Refining a minibinder against a Pseudonocardiaceae tail assembly chaperone

The binder covered a largely nonpolar surface of a tail assembly chaperone from Pseudonocardiaceae, formed by several helices and neighboring loops and bordered by acidic side chains. Every structure and binding effect described here came from computation, not from experiment.

The target sequence, possibly a single domain of the protein, was: MTQPNKARLKLETLRAPIVEAAHRIEFQLAGEVFSLPPVELWPDEALEAMPKAGDEPDIRNMVTVARHVLGDDYPRFRNAGGRAMDVFLVLAHLAEDQGVTPGE

The starting binder, 84 residues long, was: MSLRERNEEYLRKLLERIKRMADNGEDPALIIFLIGTAGVFARLNRLNLKIDIEPIAPGILFVIIEFKTDKGTRIYEFEVKFPQ

The two are predicted to dock like this:
Amino acid sequence: MTQPNKARLKLETLRAPIVEAAHRIEFQLAGEVFSLPPVELWPDEALEAMPKAGDEPDIRNMVTVARHVLGDDYPRFRNAGGRAMDVFLVLAHLAEDQGVTPGE
Amino acid sequence: MSLRERNEEYLRKLLERIKRMADNGEDPALIIFLIGTAGVFARLNRLNLKIDIEPIAPGILFVIIEFKTDKGTRIYEFEVKFPQ
């Protein structure tokens, strides 16, 4: 049994349940398999580039999100013919595959 | 207004914007960007959103979005058309 120290927090201990529960989102393009991290684990750069309330959306931010979410897979994704919009098609389609709407 | 109600209001307005853009034939890449944004926002804020995208013809995607709240369910249906 683990008893966290109230006076000092260990980030690895706090984040482990989130990482353990997280499932990457897999998809195929041109016969190659790619994956995206769950939205809860997106890097800050991707979250910062997402459209904000009141802002006019900017296509350049779509590319920025795609690059940071795919990370090291981005060059391979582009070589397979992937475009930033394809990432957002995957994200939009996930409601059915991931249970994006948990129980009420 | 609670945080949940504020987030629901934002998402409702975003979905209405997406529908208007699609009906007006605006940039399909921008529309897809916003649809994905809605999905991400709903996931992060635990809102009840379902998005279904189906190719129905060359260059045409049919989109059905279902947004459920305590006040009922809103359905958005539209096409996203890419230049040929």

The binder's second helix made most of the contacts, assisted by its first helix, first strand and a loop. Each candidate carried a single replacement in the binder and was compared with the reference, the best design up to that point.

Leucine in place of Phe33, in the second helix, was predicted to be neutral. The ring had rested against target Pro51, Asn61, Met62 and Phe88, and leucine reached all but Asn61, while binder Leu34 lost touch with Pro51. A smaller hydrophobic side chain apparently sufficed, but phenylalanine stayed.

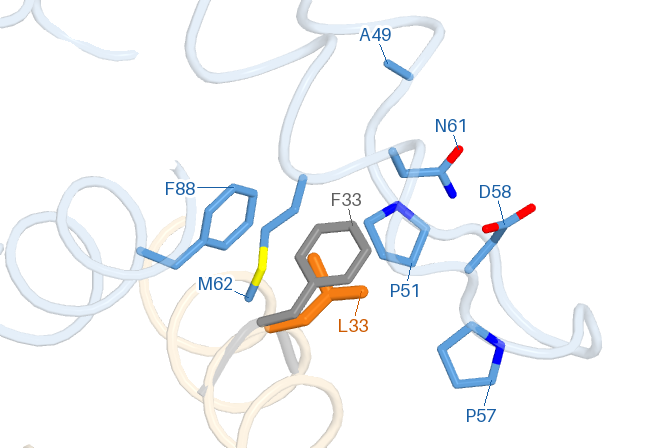
Leucine in place of Phe33 near target Pro51, Asn61, Met62 and Phe88, with the old side chain gray, the new one orange and target residues blue. Dashes in these pictures mark polar contacts in a single prediction; a bond that most other predictions lack is treated as absent in the text.

Glycine in place of Lys50, in the first strand, was also neutral in the prediction. Lysine had lain against target Glu96, whereas glycine only grazed target Pro102. The lysine contact seemed to contribute little, and the reference was unchanged.

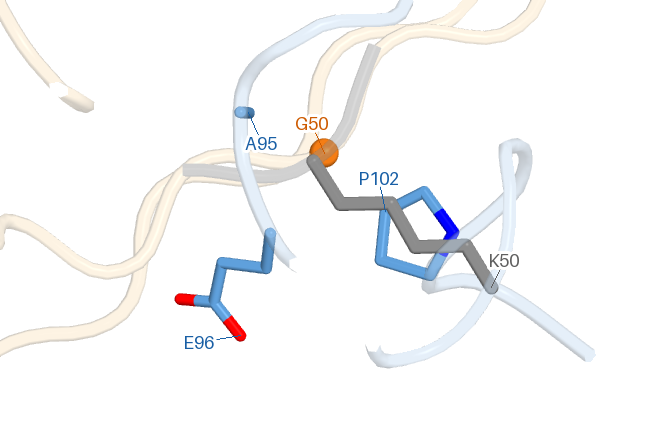
Glycine in place of Lys50, with target Ala95, Glu96 and Pro102.

Methionine in place of Gly36, in the second helix, was predicted to be strongly deleterious and was discarded. Glycine had just brushed target Phe88 and Ala92. Methionine pressed against target Met50 and Phe88, but binder Ile32 lost Phe88 and binder Leu34 lost target Pro51. The helix probably sat too close to the target here to admit a long side chain without disturbing its neighbors.

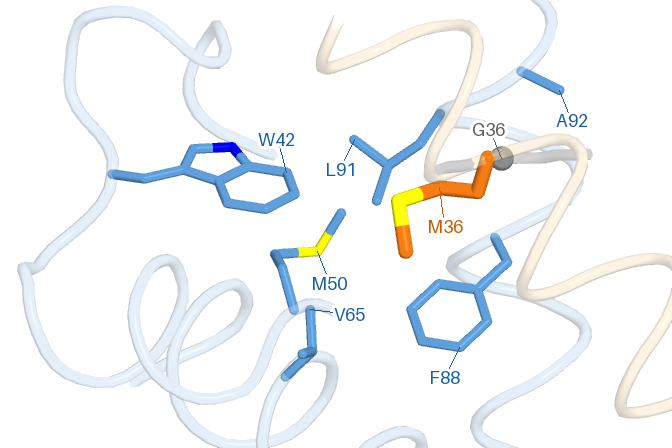
Methionine in place of Gly36, with target Met50, Phe88 and Ala92.

Tyrosine in place of Arg43, farther along that helix, was predicted to be beneficial. Arginine had touched target Val39, formed a salt bridge with Glu40 and hydrogen-bonded to Gln98. Tyrosine kept Val39, hydrogen-bonded to Glu40 and lay against Leu94 and Gln98. Elsewhere, binder Phe33 gained target Pro57 and binder Val40 lost target Trp42. A ring tipped with a hydroxyl likely suited this mixed site by covering nonpolar surface while still engaging the acid. This candidate became the reference.

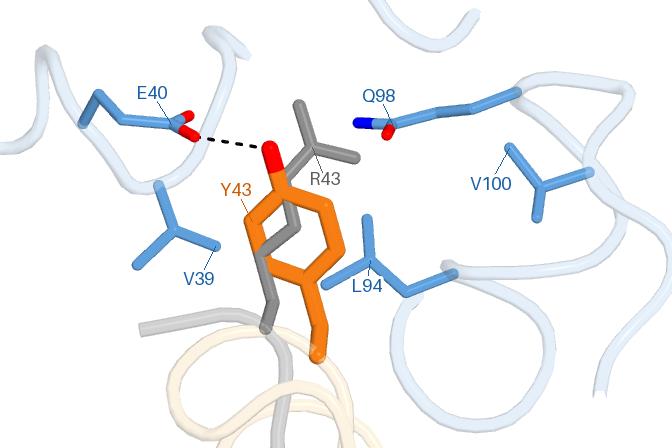
Tyrosine in place of Arg43, with target Val39, Glu40, Leu94 and Gln98.

For serine in place of Ala29, in the second helix, the predicted effect was neutral. Both side chains merely skimmed target Ile59, Met62 and Met85, and the added hydroxyl found no partner. Alanine was retained.

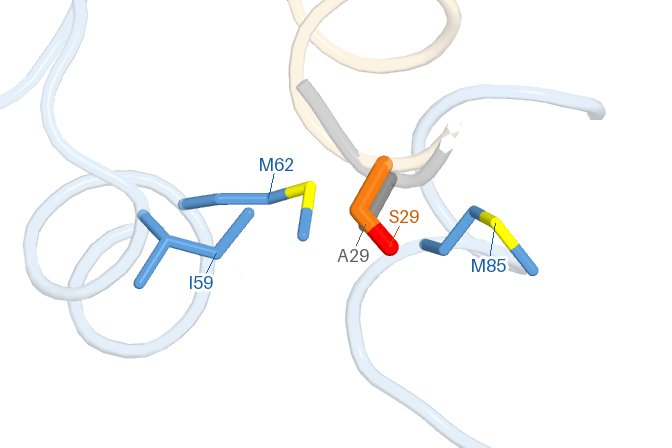
Serine in place of Ala29, with target Ile59, Met62 and Met85.

Arginine in place of Lys68, in the second strand, was likewise predicted to be neutral. The charge was preserved and neither residue made lasting contact with the target, so the reference stood.

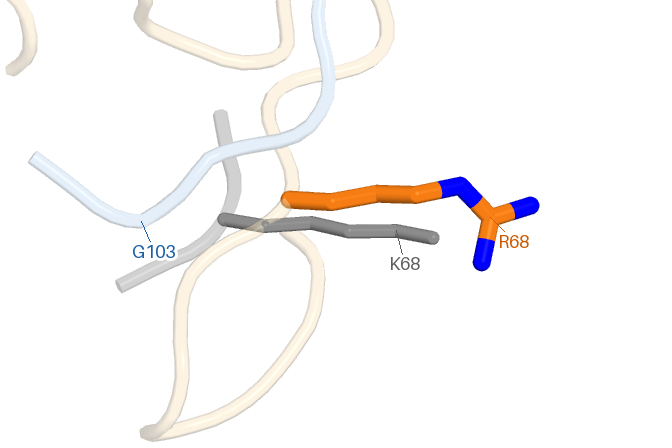
Arginine in place of Lys68, with target Gly103.

Glutamate in place of Tyr10, in the first helix, came out neutral in the model and was not adopted. The ring had leaned on target Ala53, which glutamate scarcely reached, suggesting that this contact carried little weight.

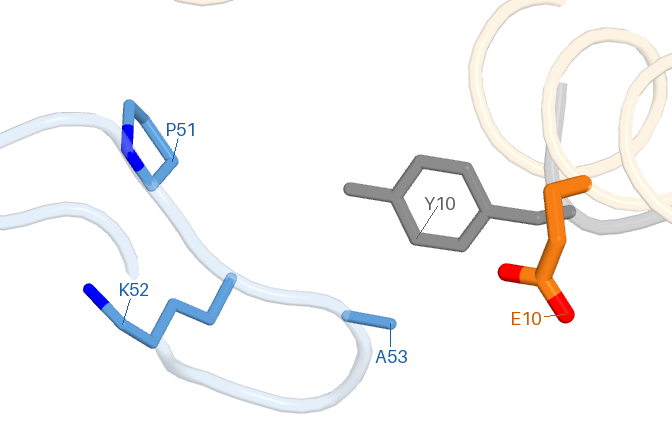
Glutamate in place of Tyr10, with target Pro51, Lys52 and Ala53.

Phenylalanine in place of Tyr10 was predicted to be neutral too. It preserved the Ala53 contact, and binder Tyr43 picked up target Ala95. Neither the hydroxyl nor the ring seemed essential in this reference, which kept its tyrosine.

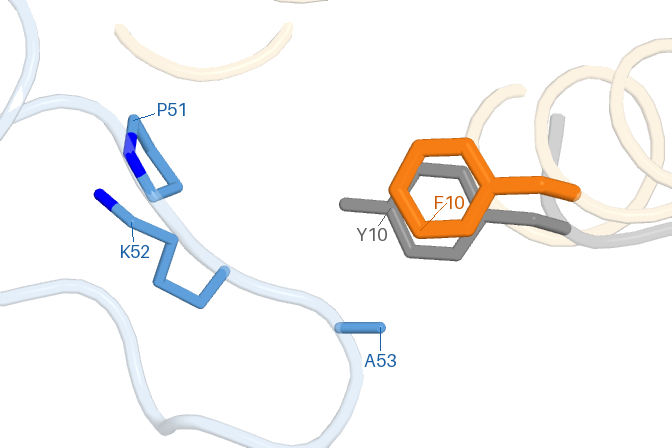
Phenylalanine in place of Tyr10, with target Pro51, Lys52 and Ala53.

With lysine in place of Ile51, in the first strand, the prediction was strongly deleterious. Lysine still met target Ala92, as isoleucine had, but binder Tyr43 lost target Leu94 and Gln98, and binder Phe33 lost target Pro57. The long, positively charged side chain may have unsettled the seating of the second helix. The candidate was dropped.

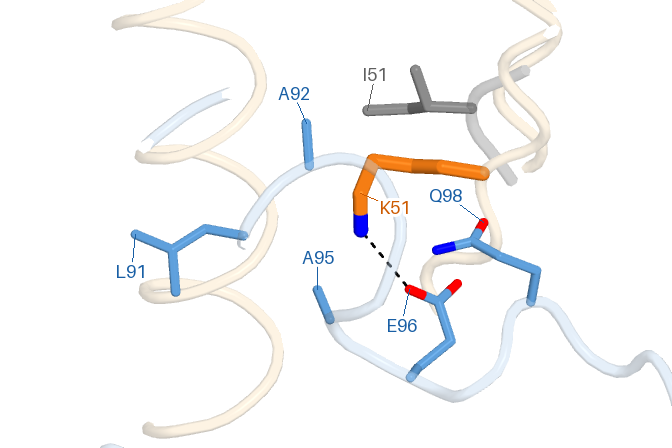
Lysine in place of Ile51, with target Ala92, Ala95, Glu96 and Gln98.

Leucine in place of Lys50 was predicted to be neutral. It settled against target Glu96, which lysine only grazed in this reference. Binder Val40 gained target Leu94, and binder Asp52 no longer lay near the like charge of Glu96. These seemingly helpful shifts brought no net advantage, and lysine remained.

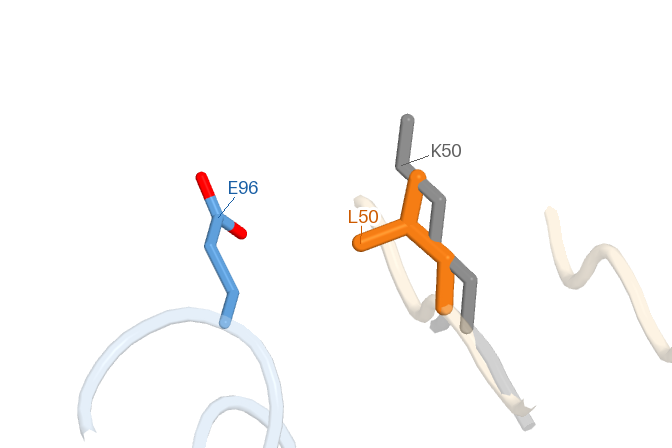
Leucine in place of Lys50, with target Glu96.

Glutamine in place of Arg17, in the first helix, was predicted to be beneficial. Arginine had formed a salt bridge with target Glu56 and rested on Pro57. Glutamine instead lay against Gly54 and hydrogen-bonded to the backbone of Gly54 and Asp55. Binder Tyr10 gained a hydrogen bond to the backbone of target Ala53, binder Leu14 reached Ala53, and binder Met21 met Pro57, although Phe33 lost it. The shorter amide plausibly let the helix nestle against this loop, outweighing an exposed salt bridge. This candidate, which also carried Tyr43, became the reference.

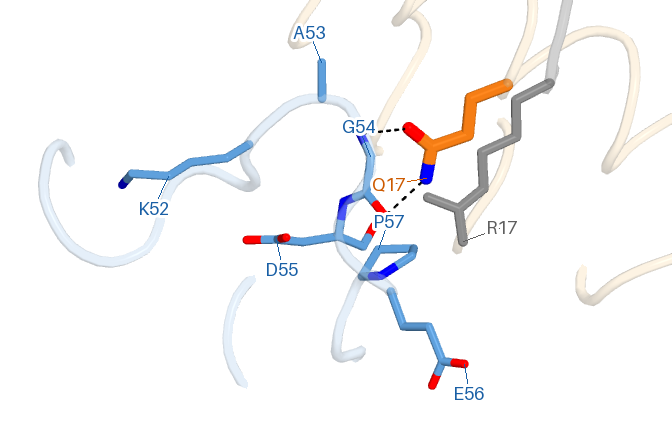
Glutamine in place of Arg17, with target Gly54, Asp55, Glu56 and Pro57.

Arginine in place of Leu30, in the second helix, had a neutral predicted effect. Leucine had covered target Pro57, Asp58 and Ile59. Arginine gave up Asp58 but added a salt bridge to Glu56 and a hydrogen bond to the Pro57 backbone, while binder Phe33 regained Pro57. The polar gains may only have offset the cost of shedding water, and leucine stayed.

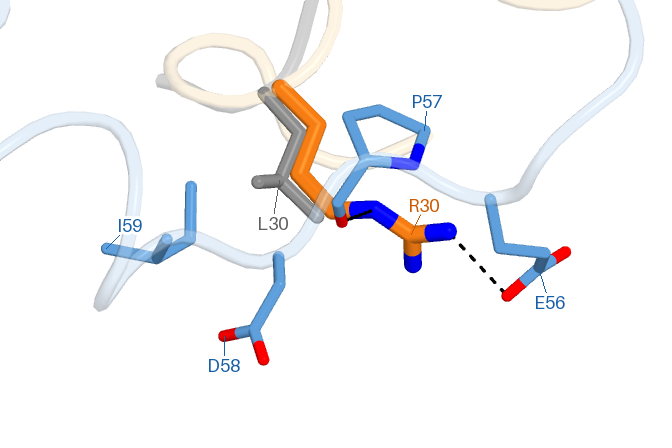
Arginine in place of Leu30, with target Glu56, Pro57, Asp58 and Ile59.

Isoleucine in place of Leu30 was predicted to be deleterious and was set aside. It too held target Pro57 and Ile59 and lost Asp58, but added nothing in return. Binder Gln17 also lost its hold on target Gly54, and binder Leu14 left target Ala53. Branching near the backbone, which leucine and arginine lack, may have shifted the loop away from the first helix.

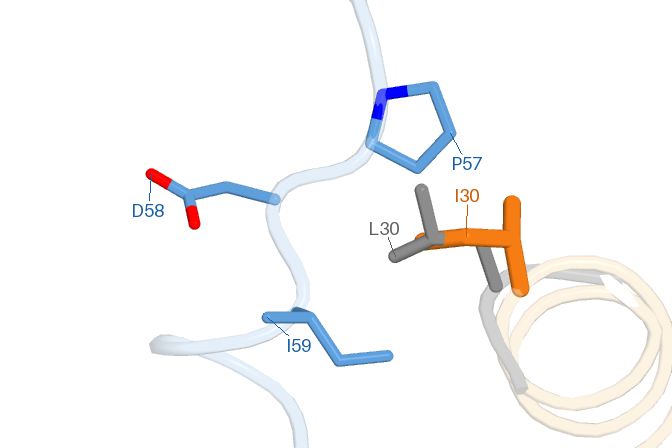
Isoleucine in place of Leu30, with target Pro57, Asp58 and Ile59.

Aspartate in place of Ile51 was predicted to be neutral and was not carried forward. It kept the contact with target Ala92 and added a backbone hydrogen bond to target His93. This position therefore tolerated a charge, so the earlier penalty for lysine more likely reflected its length or positive sign, though the two were tried in different references.

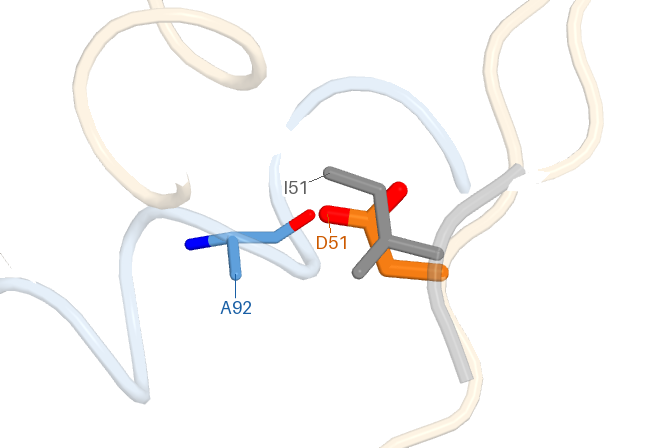
Aspartate in place of Ile51, with target Ala92.

Isoleucine in place of Leu61, in the second strand, was neutral by prediction. Only a glancing contact with target Leu89 disappeared, and leucine was kept.

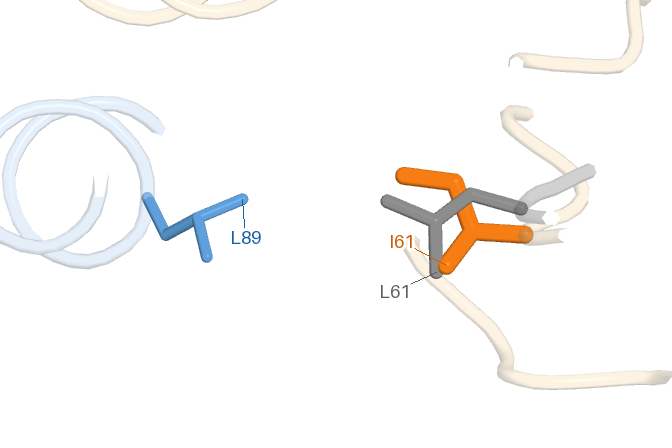
Isoleucine in place of Leu61, with target Leu89.

Valine in place of Phe82, in a binder loop, was predicted to be neutral. Both lay against target Met85, so the smaller side chain appeared adequate. The reference did not change.

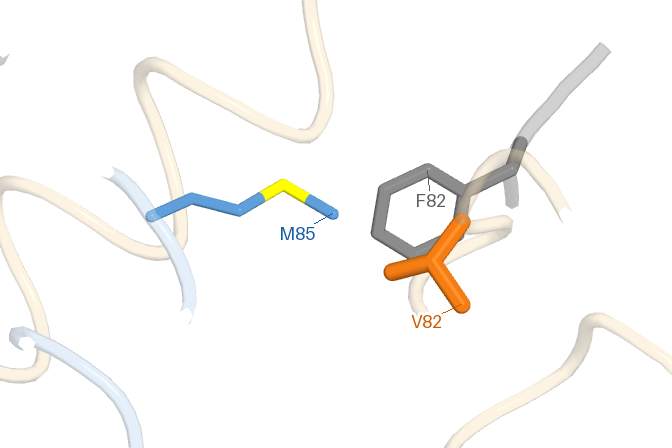
Valine in place of Phe82, with target Met85.

The best design overall thus combined tyrosine in place of Arg43 with glutamine in place of Arg17. Its interface was modelled with confidence, and it was predicted to be a large improvement on the start.

Its sequence was: MSLRERNEEYLRKLLEQIKRMADNGEDPALIIFLIGTAGVFAYLNRLNLKIDIEPIAPGILFVIIEFKTDKGTRIYEFEVKFPQ

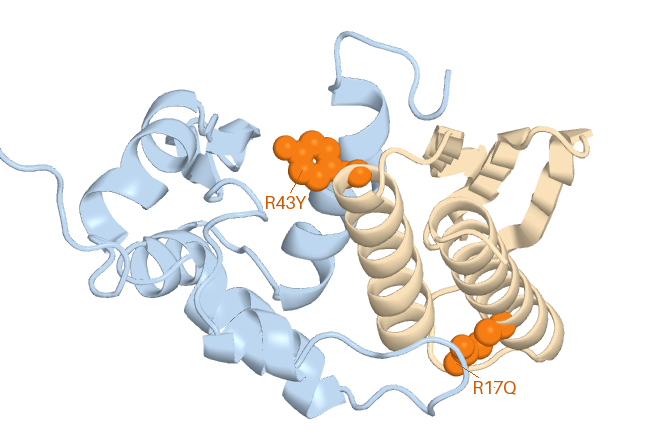
The final complex, with the target pale blue, the binder pale orange and the side chains that differ from the start shown as orange spheres.

For this target, the predictions favored a mostly nonpolar second helix, with binder Leu30, Ile32, Phe33, Leu34, Thr37 and Val40 covering target Met50, Pro51, Pro57, Ile59, Met62, Met85 and Phe88, although several of these binder positions were never varied. Binder position 43 did better with tyrosine, which bridged the nonpolar and acidic groups of target Val39, Glu40 and Leu94. Position 17 did better with a neutral amide that bonded to the target's loop backbone. Both gains gave up a salt bridge for a seemingly closer fit. Binder positions 10, 29, 50, 61, 68 and 82 accepted the replacements tried, as position 33 accepted leucine. The predictions argued for keeping glycine at binder position 36, and against methionine there, isoleucine at position 30 and lysine at position 51.